Mutating a minibinder against the RimP C-terminal domain

The target was the ribosome maturation factor RimP C-terminal domain-containing protein from Mycoplasmatota.

Target sequence: MNYLKILKDHFNDQIISAKITEAVFGKTLTIEVNANNLDLVIQYTQQIERYLEEINAYPDDLNIEVLSKGEDLNLNLENLNLYLEKMVKLSFVKPIEKELIMIGKIIQVNDDSIILQWNQKGRIRKIHIEKENIKTGEIYIKF

Starting binder sequence: NIPNPLKYYSIIARKTGFRLEVEVSSNDPDEEIDKIVDERMEKAKELHEKNVELGKDPKVKEISDEEYDEIKEEAKKRIKEALKQ

Predicted complex (target, then binder):
Amino acid sequence: MNYLKILKDHFNDQIISAKITEAVFGKTLTIEVNANNLDLVIQYTQQIERYLEEINAYPDDLNIEVLSKGEDLNLNLENLNLYLEKMVKLSFVKPIEKELIMIGKIIQVNDDSIILQWNQKGRIRKIHIEKENIKTGEIYIKF
Amino acid sequence: NIPNPLKYYSIIARKTGFRLEVEVSSNDPDEEIDKIVDERMEKAKELHEKNVELGKDPKVKEISDEEYDEIKEEAKKRIKEALKQ
Repeated sequence: MNYLKILKDHFNDQIISAKITEAVFGKTLTIEVNANNLDLVIQYTQQIERYLEEINAYPDDLNIEVLSKGEDLNLNLENLNLYLEKMVKLSFVKPIEKELIMIGKIIQVNDDSIILQWNQKGRIRKIHIEKENIKTGEIYIKF
Repeated sequence: NIPNPLKYYSIIARKTGFRLEVEVSSNDPDEEIDKIVDERMEKAKELHEKNVELGKDPKVKEISDEEYDEIKEEAKKRIKEALKQ
């Protein structure tokens, strides 16, 4: 059964890919959808299940996995000045304040370091972070 | 336009009706992904066992603790692999 064709015929370009994979929990239909928020991903998952049931293409031994990828929010770690005054989520090579991950605002960018304004459970702190200790980073938007 | 977070959802349907929904970012380190999946798995398990106890949906069936652990570890693996593509 060609699930990609079936799903694209009904859902159009909202379906990016669909393929059968094998998981430890059994045969799985893995679907990538064009969505940028939680509610939309949930709606597509429910609509896909309903549609496959309707057309008798949802056998009892088939699991469904739905993926979404938002915009690439990865920070350009070579030019952190672009993100001055932006909320970011940083991961570290070595812990800072016993945290491997911090969410905060970049308020200063130096040659080899940044200052992150971090809300530690209601206490606003300014954390000095060496650029070499930043493993990954992304733009963070709070809802 | 909502650029963050990136999402990964896993539905393990049909045989038991179990559902797992996980929200992660493409930049989450593996350790954070593990922690997120552990937390979501506990919530999904609680909901599933409540639905099994209610007995109102014949498609919702018991899952052993061993099977929950297998689903959890496979979900971690699949989420990490998906984020690398």

Every structure and outcome here comes from computer prediction, and nothing was measured.

1. With I11→L/R78→W, the binder was predicted to rank far below the running best, our starting design. In the binder's second helix, R78 had made a salt bridge to target E65 and hydrogen bonds to T21, T30 and the E22 backbone. Tryptophan only lay against target T30 and L67. On the binder's first strand, L11 traded target T45 for F25 and E65. The lost polar network may explain the drop, but the two mutations were not separated.

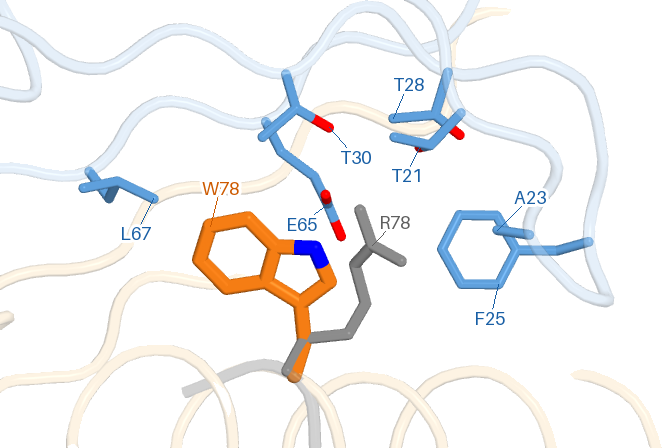
R78→W near target T21, T30, E65 and L67, with the old side chain gray, the new one orange and target residues blue. Throughout, dashed lines are the polar contacts of just the one model drawn; the discussion ignores those that don't recur across predictions.

2. Carrying R14→K/N27→E, the design was predicted to bind like the running best, which stayed in place. At binder loop position 14, lysine kept the salt bridge to target E53, though not the one to D60. In another binder loop, E27 gave up asparagine's contacts with target N74 and T136 through E138, suggesting that these mattered little.

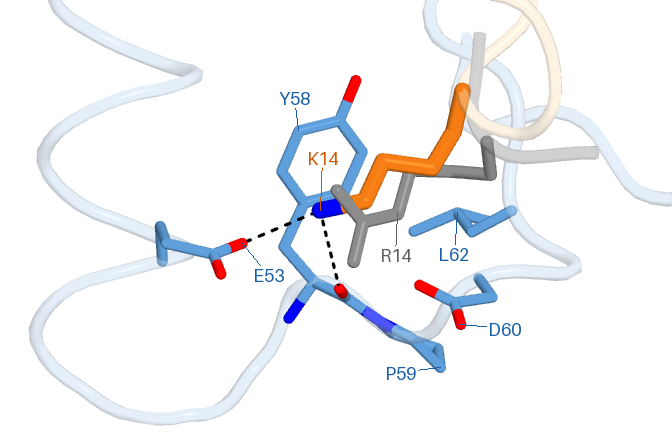
R14→K beside target E53, Y58 and D60.

3. For E21→Q/R78→Q, predicted binding moved downward. Position 21, on the binder's second strand, went from grazing target I42 to having no steady partner. Binder Q78, shorter than arginine and uncharged, only brushed target T30, E65 and L67, losing the salt bridge and hydrogen bonds.

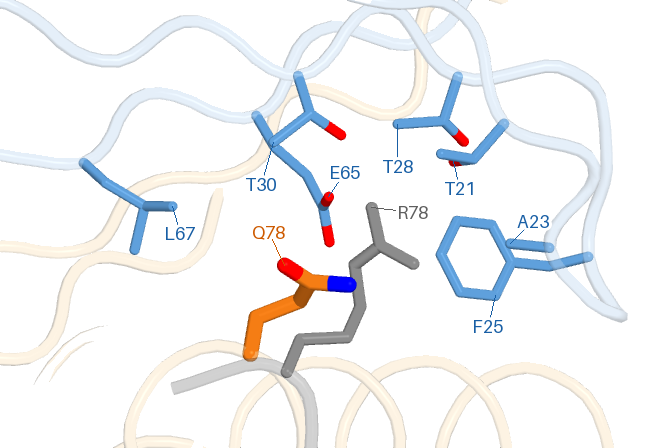
R78→Q near target T21, T30, E65 and L67.

4. The P3→K/K7→Y variant gave a predicted gain in affinity and became the running best. On the binder's first strand, K7 had made a backbone hydrogen bond with target S68, whereas tyrosine rested against L67, S68 and K69. Binder loop residue P3 had touched target E71, L73 and I141, while lysine just reached E71. Better packing at position 7 is a plausible cause, although neither mutation was tried alone.

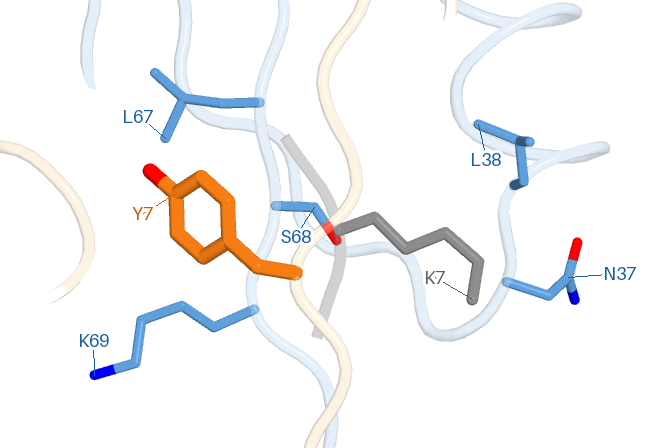
K7→Y beside target L67, S68 and K69.

5. There was reason to expect that P5→R/R14→K made binding neither stronger nor weaker, so we did not keep it. In the binder's opening loop, R5 met target D72, where proline had skimmed E71. Binder K14 lost contacts with target P59, L62 and N63 but held the salt bridges to E53 and D60. Either positive side chain seemed to suit that acidic patch.

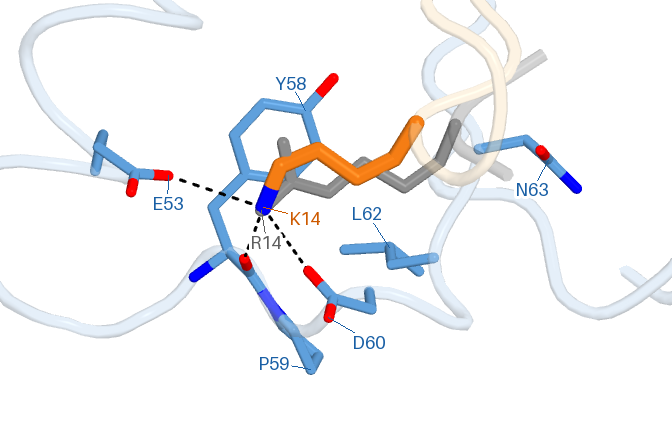
R14→K among target E53, Y58, P59, D60, L62 and N63.

6. With E74→R/Q85→A, the design likely ranked below the running best. In the binder's second helix, E74 had nestled against target A23, V24 and F25. Arginine left V24 and reached for target T21 and E65, while binder R78 lost its hydrogen bonds to T21 and E22. The two arginines may have competed for the same partners. At the binder's tip, A85 lost only a faint contact with target K69.

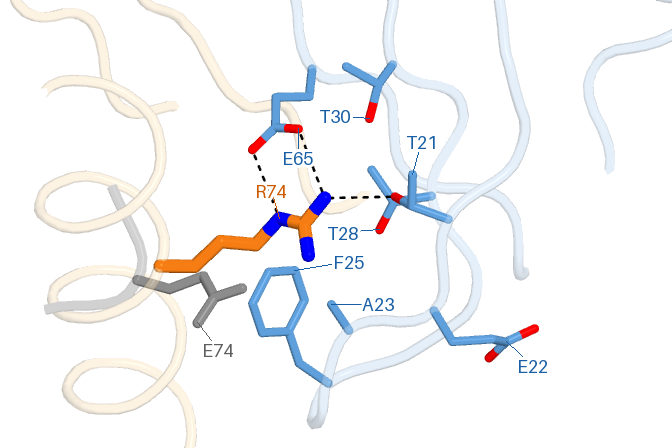
E74→R near target T21, A23, F25 and E65.

7. Carrying E21→Q/R78→Q, now on the tyrosine-bearing running best, the binder was predicted to bind far worse. Binder position 21 touched target I42 both before and after. Q78 again lost the salt bridge to target E65 and the nearby hydrogen bonds. Binder E74 also slipped off target A23 and V24 and sat close to E65, so repulsion between two acids may have added to the cost.

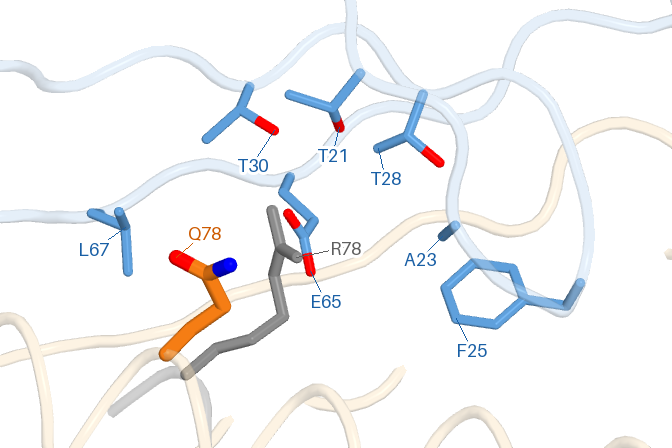
R78→Q with target T21, T30, E65 and L67.

8. The predicted direction for P5→L/E70→F was downward. Binder L5 settled against target D72, where proline had only grazed E71. In the second helix, binder F70 touched target V24 just as glutamate had. Elsewhere, binder I2 gained a backbone hydrogen bond to target N74, and R78 lost its bond to E22. These small changes do not clearly explain the result.

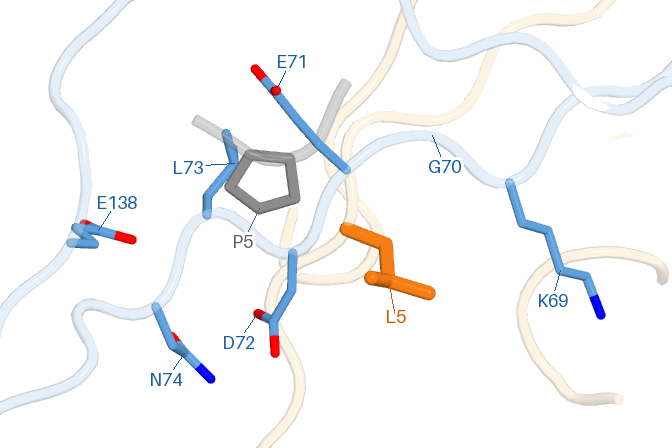
P5→L beside target E71, D72, L73 and N74.

9. The L6→F variant came out level in predicted affinity and was set aside. This position on the binder's first strand made a backbone hydrogen bond with target G70 whether it held leucine or phenylalanine. A main-chain bond can survive a change of side chain, which probably explains the tolerance.

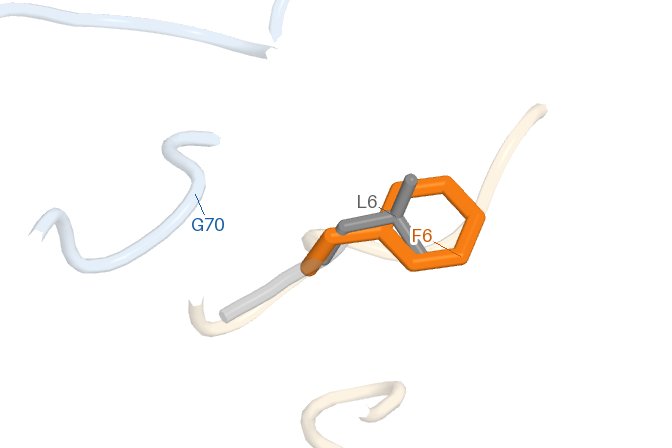
L6→F near target G70, with the old binder laid onto the new pose.

10. We had reason to expect stronger binding from A13→L/R14→K, and this design became the running best. At the end of the binder's first strand, alanine had scarcely reached target N63, but leucine pressed against both N63 and the F25 ring. Binder K14 kept the salt bridges to target E53 and D60, and S10 gained a hydrogen bond to T45. Since R14→K had appeared in two neutral pairs, leucine's hydrophobic contact is the likelier cause, though it was not isolated.

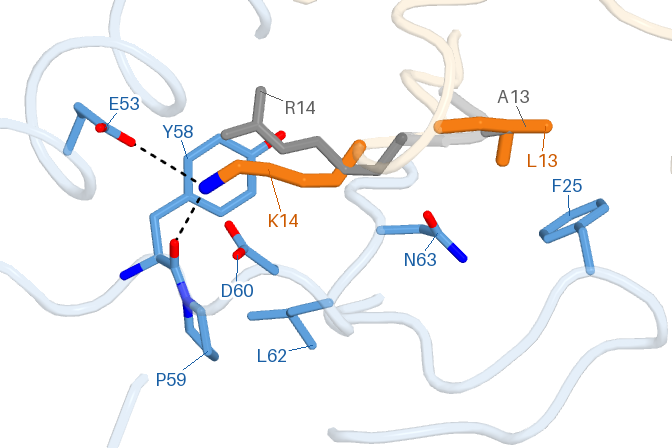
A13→L/R14→K with target F25, E53, Y58, D60 and N63.

11. With Y8→I/V22→I, the binder likely ranked alongside the running best, so we kept neither mutation. On the first strand, binder I8 lost tyrosine's hydrogen bond to the target N36 backbone, but still covered N37, L38 and V41 and held the backbone bond to S68. On the second strand, binder I22 lost valine's light touch on target L38. A smaller hydrophobic residue apparently sufficed at position 8.

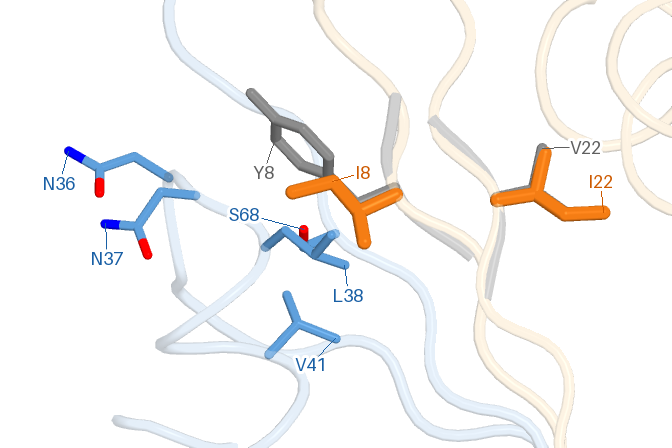
Y8→I/V22→I near target N36, L38, V41 and S68, with the old binder laid onto the new pose.

12. Carrying L6→I, the design was expected to bind like the running best and was not adopted. The backbone hydrogen bond to target G70 survived again. Binder Y7 lost contact with target S68, and binder E21 with L38, at no evident cost.

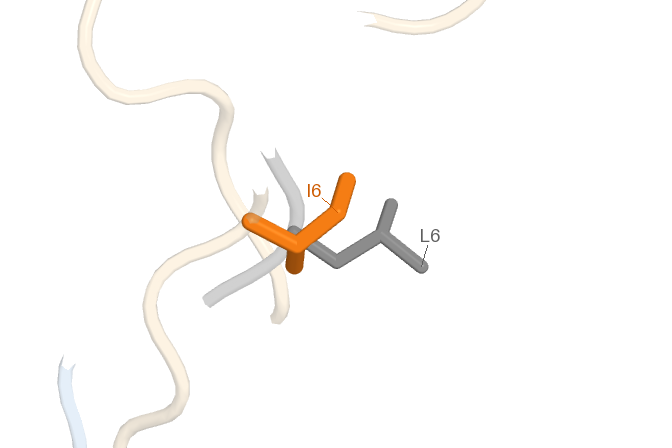
L6→I, with no target residue close enough to be drawn.

13. For E74→M/R78→H, predicted binding fell steeply. Binder M74 kept only target F25, losing A23 and V24, including the hydrogen bond to the V24 backbone. Binder H78 hydrogen-bonded to target E65, but histidine is short and mostly neutral, and the salt bridge and other hydrogen bonds disappeared. The pose shifted, and binder Y8 left target N36 and N37. Weakening two helix anchors together may have unseated the binder.

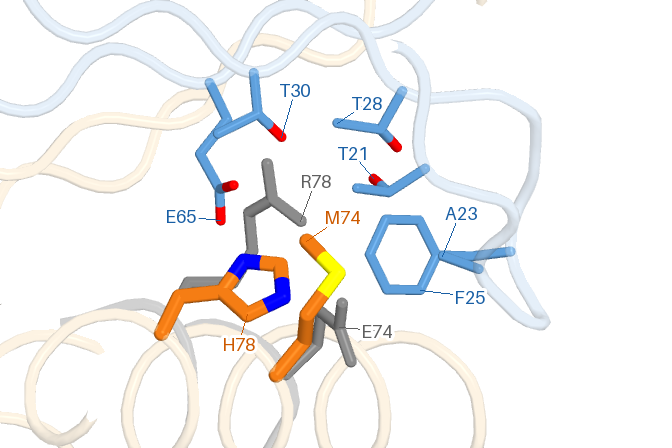
E74→M/R78→H near target T21, A23, F25, T30 and E65, with the old binder laid onto the new pose.

14. The I12→L/R78→K variant gave predicted parity, leaving the running best unchanged. On the first strand, binder L12 lost target T45 but kept E49 and the backbone bond to I64. Binder K78 gave up the hydrogen bonds to target T21, E22 and T30, yet retained the salt bridge to E65. This suggested that the charge pair mattered more than the hydrogen bonds around it.

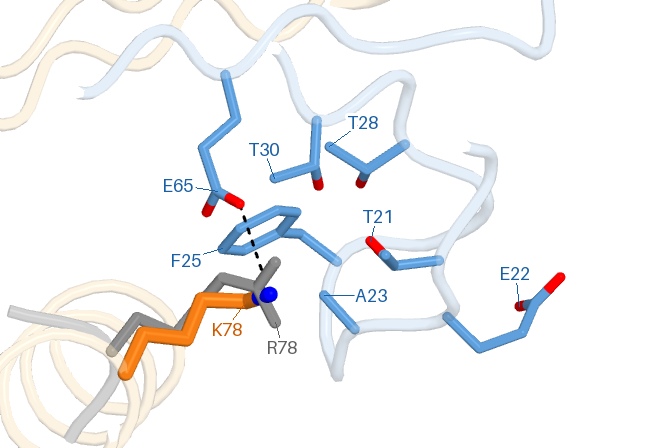
R78→K near target T21, E22, T30 and E65.

15. There was reason to expect weaker binding from R78→P. With no second mutation, the loss belonged to this position. Binder P78 hardly reached target E65 and made none of arginine's polar contacts. Proline can also strain a helix, so charge need not have been the whole explanation.

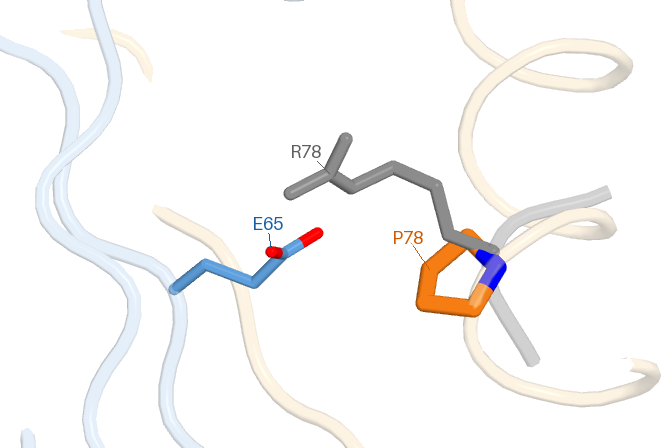
R78→P near target E65, with the old binder laid onto the new pose.

16. With K14→Y, the binder was predicted to rank below the running best. Tyrosine still lay against target Y58 and D60 and kept the backbone bond to N63. It lost the salt bridges to E53 and D60, along with the hydrogen bond to the Y58 backbone. Since arginine and lysine had both served here, this acidic patch appeared to favor a positive charge.

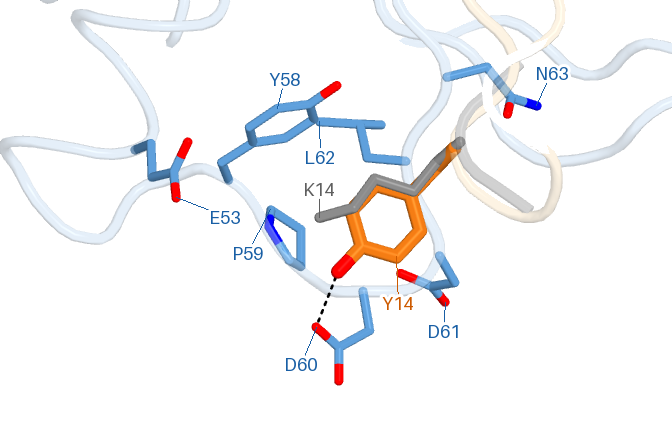
K14→Y among target E53, Y58, D60 and N63.

17. Carrying R78→M, the design was predicted to bind worse than the running best. Methionine is long, flexible and comfortable in a helix, but uncharged, and it rested on target L67 instead of pairing with E65. The pose shifted, with binder Y8 leaving target N36 and N37. Set beside the lysine result, this again pointed to charge at position 78.

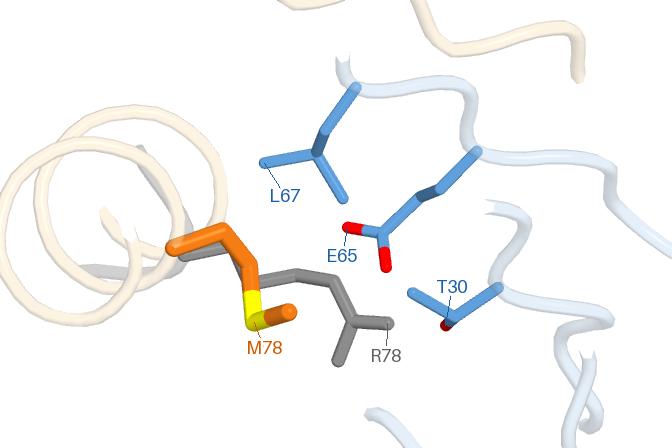
R78→M near target T30, E65 and L67, with the old binder laid onto the new pose.

18. For Y7→L, predicted binding moved upward, and we carried the design forward as the running best. Tyrosine had spread across target L67, S68 and K69, while leucine touched only L67. Further along the strand, binder I12 traded packing against target T45 for I64. A compact leucine pairing may have let the strand sit better, though the contacts alone do not establish why.

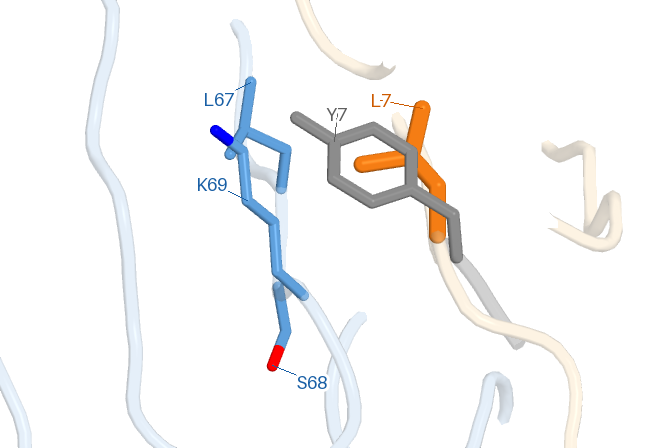
Y7→L beside target L67, S68 and K69, with the old binder laid onto the new pose.

19. The L7→F/E74→Q variant brought a large predicted loss of affinity. Binder F7 covered target L67, S68 and K69, much as tyrosine had. Binder Q74 kept target F25 and hydrogen-bonded to E65, but lost A23 and the bond to the V24 backbone. Binder Y8, S10 and K14 each lost a hydrogen bond too. Both mutations may have contributed, and we could not divide the cost between them.

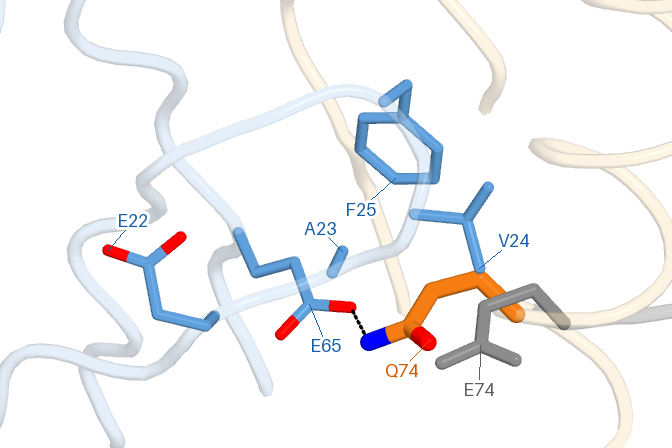
E74→Q near target A23, V24, F25 and E65.

The best design overall was number 18, which differed from the start by P3→K/K7→L/A13→L/R14→K. It was predicted to bind far better than the starting binder, with a confidently modelled interface.

Final binder sequence: NIKNPLLYYSIILKKTGFRLEVEVSSNDPDEEIDKIVDERMEKAKELHEKNVELGKDPKVKEISDEEYDEIKEEAKKRIKEALKQ

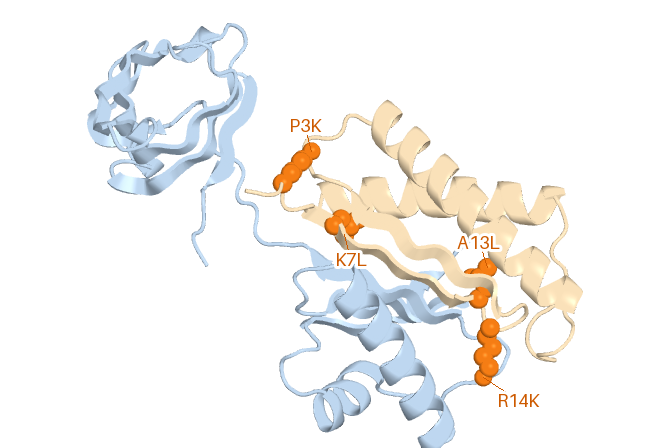
The final complex, with the target pale blue, the binder pale orange and the side chains that differ from the start as orange spheres.

So what did this target want? The predictions favored a binder strand running alongside the target's, with positions 6, 8, 10 and 12 making backbone hydrogen bonds to target G70, S68, V66 and I64. Those positions accepted the hydrophobic swaps tried at 6, 8 and 12. The preferred side chains nearby were leucine at binder position 7, against target L67, and probably leucine at 13, against target F25, which binder I11 and I71 also touched.

The predictions also favored two positive anchors: lysine or arginine at binder position 14 for target E53 and D60, and arginine or apparently lysine at 78 for target E65. Glutamate was best left at binder position 74, against target A23, V24 and F25. Every design that replaced it did worse, although each carried a second mutation. The contacts of binder N27 seemed dispensable. Above all, the predictions argued against removing the charge at 14 or 78, even when an aromatic or hydrophobic replacement still touched the target.